# Substitutions in a minibinder against a bacterial nucleotidyl transferase domain

The target was a bacterial polymerase nucleotidyl transferase domain-containing protein.

Target sequence: MDIEIYLKEAVRRIIEKFNPEKIILFGSYAYGQPTADSDMDLMVIMNTEEKPHKRAVPLRKALKGIGIPKDIIVKTPEEFDRFKNIVGTVIYPAAHKGKVLYERR

Starting binder sequence: SSEIQALLKELLKEHAAFSQNLIDRLKNEYGMPDDSDGVKELRREIKAARDYLKKVAGQTDDPDELRKEHENNLKALQMLFEEATAN

Folding the sequences together gives this model.
């Protein structure tokens, strides 16, 4: 599946509403073998005071109506920096092999 | 080697037990149901660490290297659990 249209719209909405520092495409669409059931996996790096298990809720709400399955993980910059070099974590391949869709200057 | 694969099987049992304890704690101590973002994210991390350990086992003949990477995995999972439950 060509997901570029969905990615561009998702990135646009996230930037507009949440002003993130970085958005990374990870998982099978970035460095795996996506199937028809694969999620568009997005890691959003942003400052937030929300507890980790509640952070993605407003982002999923903002992305409602985009016609592809999606999975959103939100990390603070501090968390991303802490784990980006720890092999065996989800963040590690996202940081090293992920497709950076947006990065704030 | 068959020695590394036997060790891997032993370490994966420990990984599963350690991981299940962390998941149970998210659910029982922090009230996170199985379908919450917190539990889903930790399960994804548990899978990533398990897959990495399997990769190391396919690449080494040194049991001490495999044990060291296993220990590093458990430490990282503990750190990730602590981040997920921070106030």
């Amino acid at each position: 599946m060509d997901i570029e249209i969905y990615l561009k719209e998702a990135v646009r909405r996230i930037i507009e509403k949440f002003n993130p520092e970085k958005i990374i495409l990870f998982g099978s669409y970035a460095y795996g073998q996506p199937t028809a059931d694969s999620d568009m996996d997005l890691m959003v790096i942003m400052n937030t005071e929300e507890k980790p298990h509640k952070r993605a809720v407003p982002l999923r709400k903002a992305l409602k109506g985009i016609g592809i399955p999606k999975d959103i993980i939100v990390k603070t910059p501090e968390e991303f920096d802490r784990f980006k070099n720890i092999v065996g974590t989800v963040i590690y391949p996202a940081a090293h092999k992920g497709k950076v869709l947006y990065e704030r200057r | 080697s068959s020695e590394i694969q036997a060790l891997l099987k032993e370490l994966l049992k420990e990984h599963a037990a350690f991981s299940q304890n962390l998941i149970d704690r998210l659910k029982n101590e922090y009230g996170m149901p199985d379908d919450s973002d917190g539990v889903k994210e930790l399960r994804r991390e548990i899978k990533a660490a398990r897959d990495y350990l399997k990769k190391v086992a396919g690449q080494t003949d040194d049991p001490d290297e495999l044990r060291k990477e296993h220990e590093n995995n458990l430490k990282a999972l503990q750190m990730l659990f602590e981040e997920a439950t921070a106030n």

Every structure and effect described here came from computational prediction, not from measurement.

## E41R+E45Q

E41R+E45Q was worth a look because it severely impaired predicted binding relative to the starting design, the initial baseline. Both positions lay in binder helix 2. Glu41 had rested against target Ile73 and formed a salt bridge with target Lys75, while Glu45 had lain against target Thr89 and Val90, hydrogen-bonding to the latter's backbone. Arginine may have been repelled by the lysine, and glutamine may have weakened the backbone bond, but the variant could not be placed reliably on the target and the effects could not be separated. Neither substitution was kept.

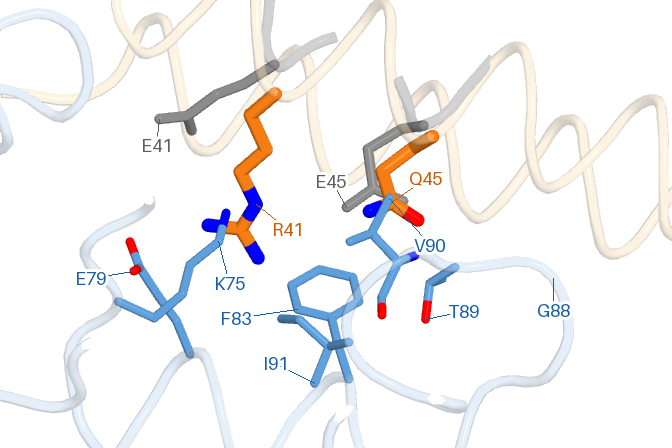
E41R+E45Q laid onto the baseline pose near target Lys75, Thr89 and Val90, with old side chains in gray, new ones in orange and target residues in blue. In every panel, a dashed line is a polar contact in that particular model; the text goes by what most predictions agree on, which may be fewer bonds.

## S36D

After S36D, the binder showed a loss in predicted affinity relative to the baseline. Ser36, in a binder loop, had made no consistent contact with the target, whereas the aspartate leaned against target His53. That added contact did not explain the loss, although an extra carboxylate beside binder Asp37 might have been unfavorable. Serine stayed.

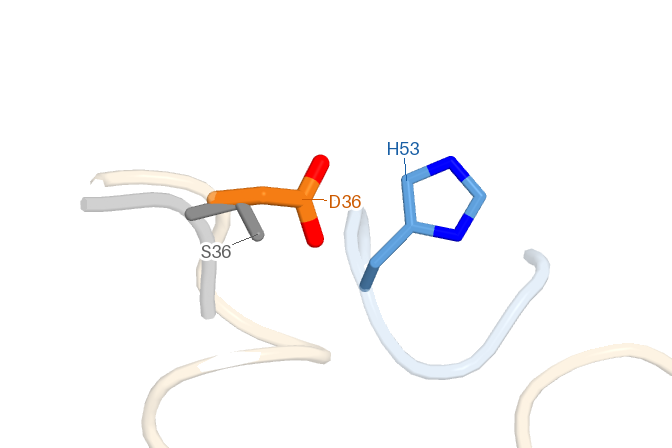
S36D shown with target His53.

## Y52L+A84V

Against the baseline, Y52L+A84V was predicted to give a much poorer binder. Tyr52, in binder helix 2, had covered Val87 and Gly88 in a target loop, and Ala84, in binder helix 3, had only grazed target Pro52. The variant had no dependable bound structure. A flat ring can lie closely over the backbone that a glycine leaves exposed, so leucine may have fitted less well, but the extra bulk at position 84 could equally have been responsible. The pair was dropped.

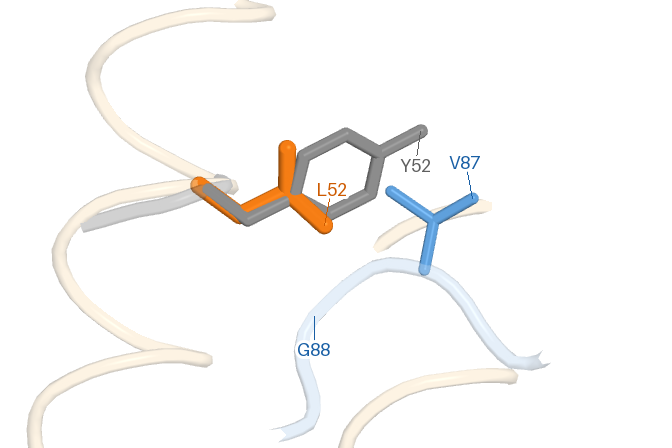
Y52L superimposed on the baseline pose beside target Val87 and Gly88.

## D37N+A48G

In silico, the D37N+A48G variant's affinity declined steeply from the baseline. In binder helix 2, Asp37 had sat against target His53 and paired with target Arg60, while Ala48 had brushed target Gly88, Thr89 and Val90. Asparagine lacked the charge for that salt bridge, and glycine tends to loosen a helix. Either could have contributed, and no convincing complex emerged to distinguish them. The baseline stood.

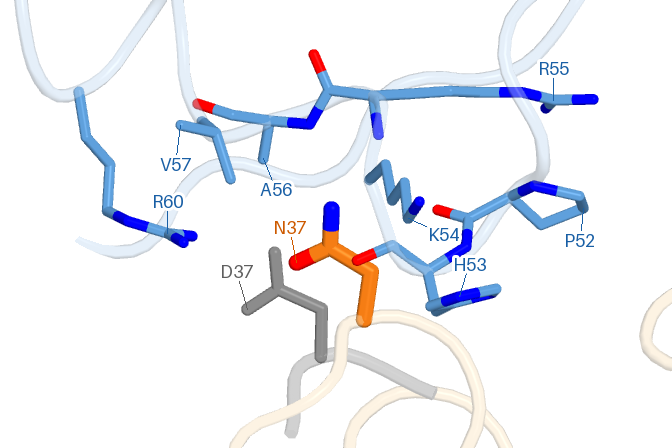
D37N laid onto the baseline pose, with target residues including His53, Val57 and Arg60.

## E83V

E83V merited attention because it greatly improved predicted binding over the baseline. Glu83, in binder helix 3, had touched target Phe83 and formed a salt bridge with target Arg82, but its carboxylate had also sat close to that of target Glu79. Valine gave up the salt bridge and nestled against target Glu79 and Phe83. The likely reading was that relieving the repulsion and setting a compact nonpolar group beside the aromatic ring outweighed the lost ion pair. This variant became the baseline.

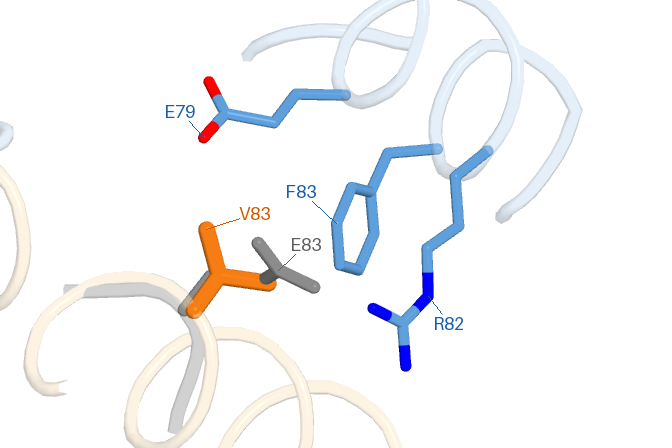
E83V shown with target Glu79, Arg82 and Phe83.

## D37N+E41R

After D37N+E41R, the binder showed a large loss in computed affinity relative to the baseline. These helix 2 substitutions removed the acidic partners of target Arg60 and Lys75 and introduced a positive charge near the lysine. The binding arrangement became uncertain, so poorer charge complementarity remained an inference. Each substitution had already appeared in another pair that fared badly, but neither had been tested alone. Both were discarded.

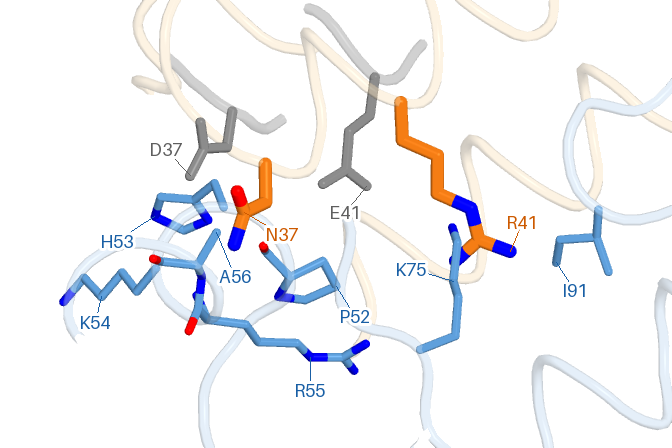
D37N+E41R overlaid on the baseline pose, with target residues including His53, Ala56 and Lys75.

## A49S+E69A

Against the baseline, A49S+E69A was predicted to give a better binder. Position 49, in binder helix 2, made a main-chain hydrogen bond to the backbone of target Gly88 whether it held alanine or serine. Position 69, in binder helix 3, had no persistent contact with the target before or after. The contacts therefore did not explain the gain, and neither substitution could take the credit alone. Both were carried forward with E83V.

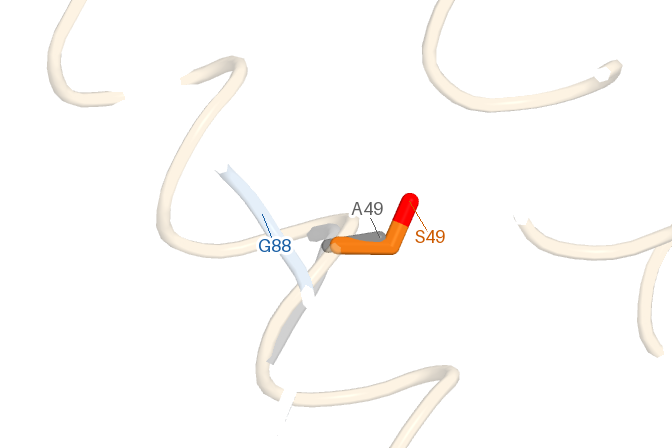
A49S shown with target Gly88.

## V83K

In silico, the V83K variant's affinity fell far below that of the baseline. Binder Val83 had fitted against target Glu79 and Phe83, and with lysine at this helix 3 position the complex was no longer well defined. A positive charge might have seemed a natural partner for the target glutamate, yet valine had now outperformed both an acidic and a basic residue. That suggested the site rewarded compact nonpolar packing more than charge pairing. Valine was retained.

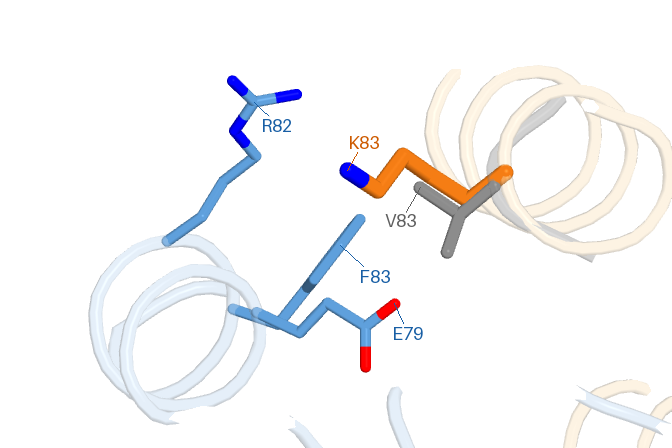
V83K shown with target Glu79, Arg82 and Phe83.

## L80N+V83R

L80N+V83R was of interest because it sharply weakened modelled binding compared with the baseline. Leu80 and Val83, about a turn apart on binder helix 3, had both leaned on target Phe83, with the valine also meeting target Glu79. Replacing them with an amide and a long cationic side chain plausibly stripped the ring of its nonpolar cover, though there was no trustworthy pose to confirm this. The result agreed with V83K but left the separate cost of L80N unknown. The baseline was unchanged.

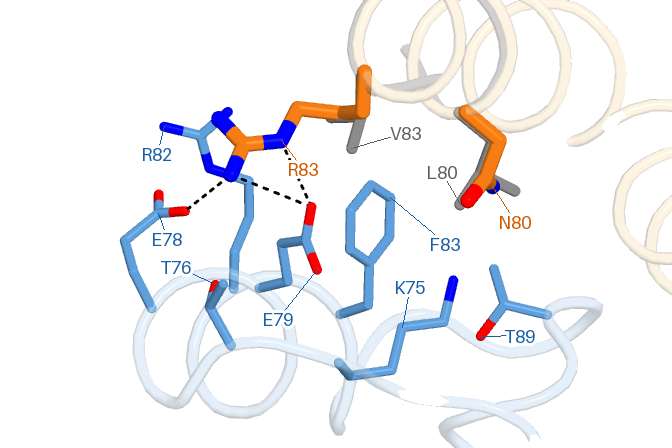
L80N+V83R shown with target residues including Glu79, Arg82 and Phe83.

## A84L

After A84L, the binder showed a steep drop in predicted affinity from the baseline. Ala84, near the end of binder helix 3, had made only glancing contact with target Pro52, yet leucine there left the binder without a credible placement. There may simply have been little room at this position, which would also fit the earlier variant containing A84V. A light contact evidently did not mean that a residue was free to change. Alanine stayed.

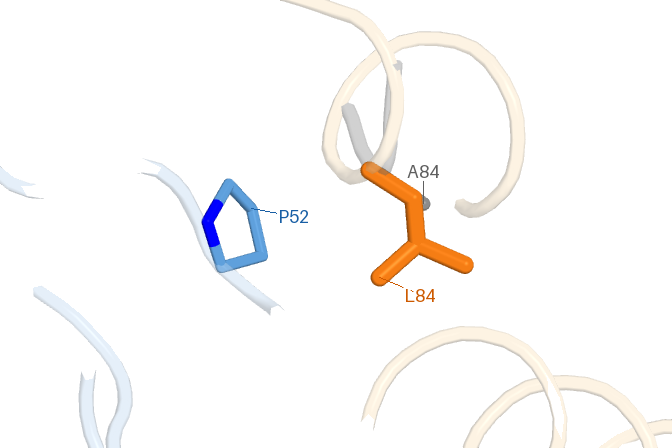
A84L shown with target Pro52.

## K40R+N73Q

Compared with the baseline, K40R+N73Q was predicted to make a stronger binder. Lys40, in binder helix 2, had lacked a stable partner, whereas arginine formed a salt bridge with target Asp71, despite approaching the like charge of target Arg60. In binder helix 3, Asn73 had scarcely reached target Val87, and glutamine, longer by a methylene, hydrogen-bonded to that residue's backbone.

Meanwhile, binder Glu41 lost its salt bridge with target Lys75. The new interactions apparently more than compensated, although their individual shares were unresolved. Both substitutions joined the baseline.

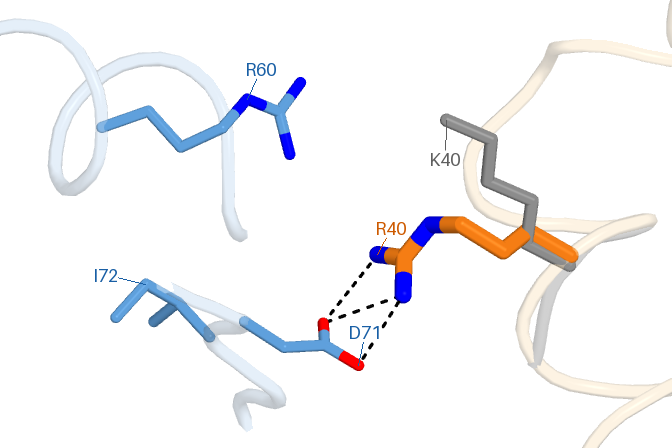
K40R shown with target Arg60, Asp71 and Ile72.

## R44F+Q73L

In silico, the R44F+Q73L variant's affinity declined relative to the baseline. Arg44, in binder helix 2, had lain against target Phe26 and Val90 while forming salt bridges with target Asp41 and Asp71. Phenylalanine instead rested on target Asp71 and Ile73, offering the aspartates no countercharge. In binder helix 3, Leu73 could not reproduce the glutamine's hydrogen bond and only skimmed target Val87 and Gly88. Losing polar interactions at one or both sites probably accounted for the decline, and the pair was not kept.

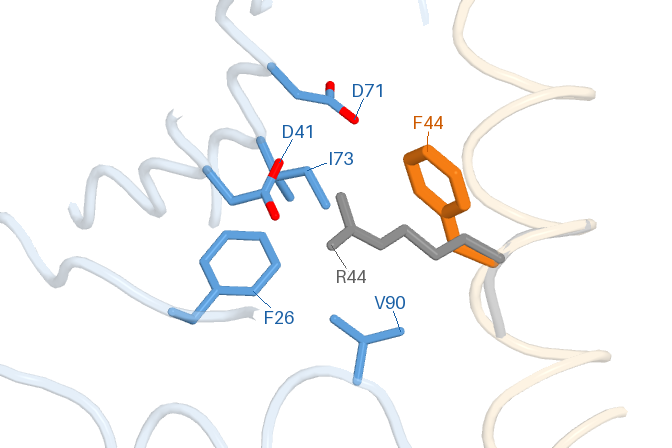
R44F shown with target Phe26, Asp41, Asp71, Ile73 and Val90.

## R44P+Y52F

R44P+Y52F deserved a look because it badly impaired predicted binding against the baseline. Proline removed the side chain that had engaged target Phe26, Asp41, Asp71 and Val90 and, lacking a backbone amide hydrogen, was liable to distort binder helix 2. Phenylalanine preserved the ring that had covered target Val87 and Gly88 and lost only the hydroxyl. Proline was the likelier cause on chemical grounds, but without a reliable complex or a separate test, Y52F could not be cleared. Neither went forward.

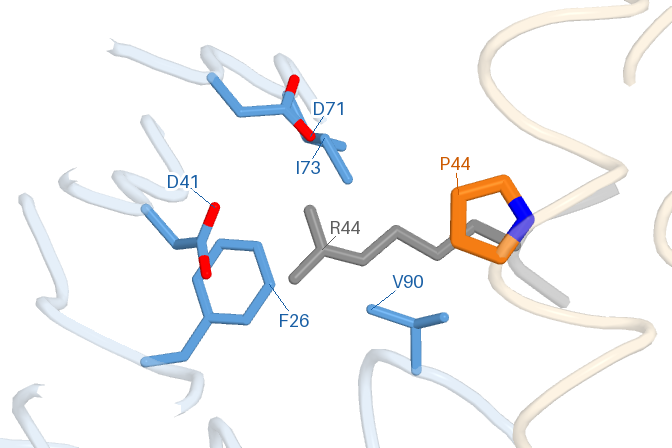
R44P placed on the baseline pose among target Phe26, Asp41, Asp71, Ile73 and Val90.

## M79I+V83S

After M79I+V83S, the binder showed lower computed affinity than the baseline. In binder helix 3, isoleucine at position 79 maintained the contact that methionine had made with target Phe83. Binder Ser83, however, lost the valine's contact with that ring and made only marginal approaches to target Pro52 and Glu79. This suggested that position 83 needed nonpolar surface as well as modest size, though a cost from the branched isoleucine remained possible. The baseline held.

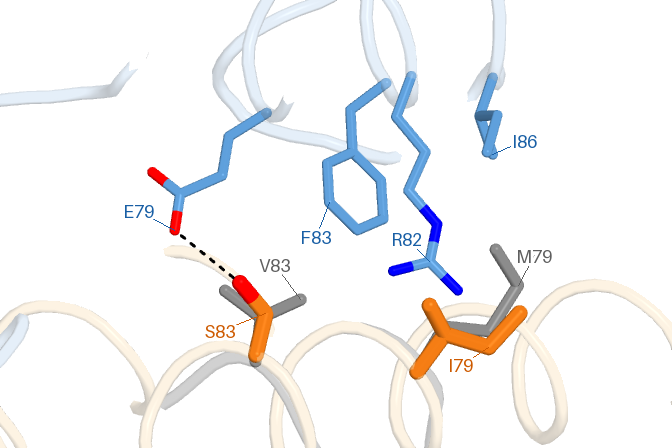
M79I+V83S shown with target Glu79, Arg82, Phe83 and Ile86.

## E41M+E45W

Against the baseline, E41M+E45W was predicted to leave a far weaker binder. In binder helix 2, Glu41 by now only rested against target Ile73, a role methionine could plausibly fill. Binder Glu45 still fitted against target Thr89 and Val90 and bonded to the latter's backbone. Tryptophan may have crowded that loop while removing the hydrogen-bond acceptor, but the variant's position on the target was too uncertain to show it. Both substitutions were set aside.

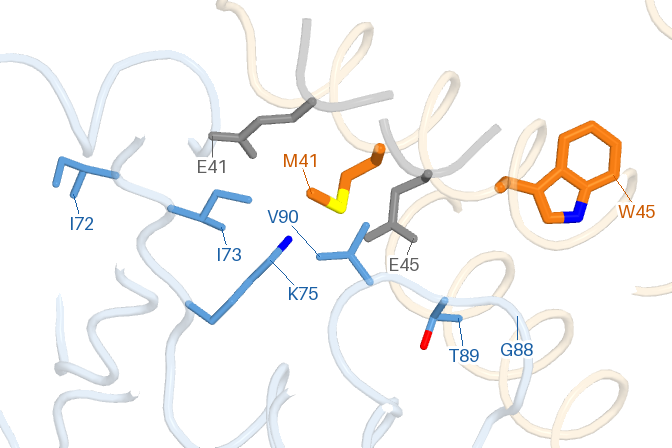
E41M+E45W laid onto the baseline pose, with target residues including Ile73, Lys75, Thr89 and Val90.

## E41L+M79Q

In silico, the E41L+M79Q variant's affinity was about on par with the baseline. Leu41, in binder helix 2, kept the contact with target Ile73. Gln79, in binder helix 3, stayed against target Phe83 and added a hydrogen bond to target Arg82, while binder Arg44 lost touch with target Val90. Gains and losses may have cancelled. An acid at binder position 41 appeared dispensable in this background, which cast more suspicion on the substitutions previously paired with changes there. The variant was not adopted.

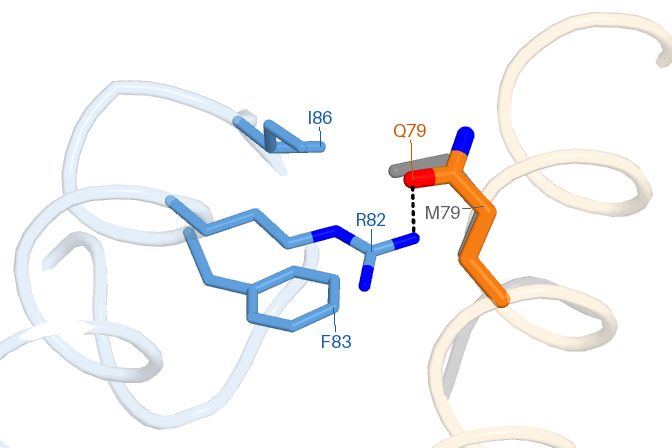
M79Q shown with target Arg82, Phe83 and Ile86.

## K40R+A49S+E69A+N73Q+E83V

The best design combined K40R+A49S+E69A+N73Q+E83V. It was predicted to bind far better than the starting design, and its interface was modelled with confidence.

Final binder sequence: SSEIQALLKELLKEHAAFSQNLIDRLKNEYGMPDDSDGVRELRREIKASRDYLKKVAGQTDDPDELRKAHENQLKALQMLFEVATAN

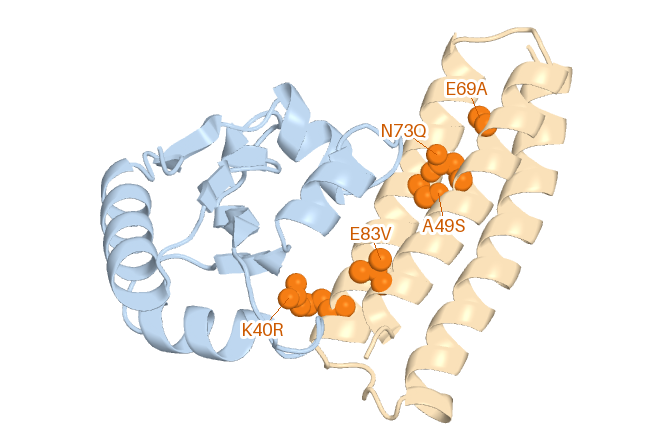
The whole final complex, with the target in pale blue, the binder in pale orange and the side chains that differ from the start as orange spheres.

## What the predictions favored against this target

Along binder helix 2, the predictions favored matched charges: Asp37 opposite target Arg60, Arg44 reaching target Asp41 and Asp71, and Arg40 also engaging target Asp71. Binder Met32 and Asp37 lay against target His53. Binder position 41 could cover target Ile73 with either glutamate or, alongside M79Q, leucine.

At the target loop from Val87 to Val90, the favored design made hydrogen bonds to the backbone through binder Glu45, Gln73 and the main chain of Ser49, with the ring of binder Tyr52 lying over the loop. Most of these preferences, like those for charge, rested on paired substitutions.

Around target Phe83, the predictions favored largely nonpolar packing from binder Met79, Leu80 and Val83, although position 79 could also hold glutamine. The clearest single-substitution evidence called for a compact hydrophobic residue at binder position 83, a small one at 84, and serine over aspartate at 36.

The changes to avoid in the binder, on these predictions, were charged or polar residues at 83, a polar residue at 80, added bulk at 84, loss of the acids at 37 and 45 or the arginine at 44, and probably glycine or proline within helix 2.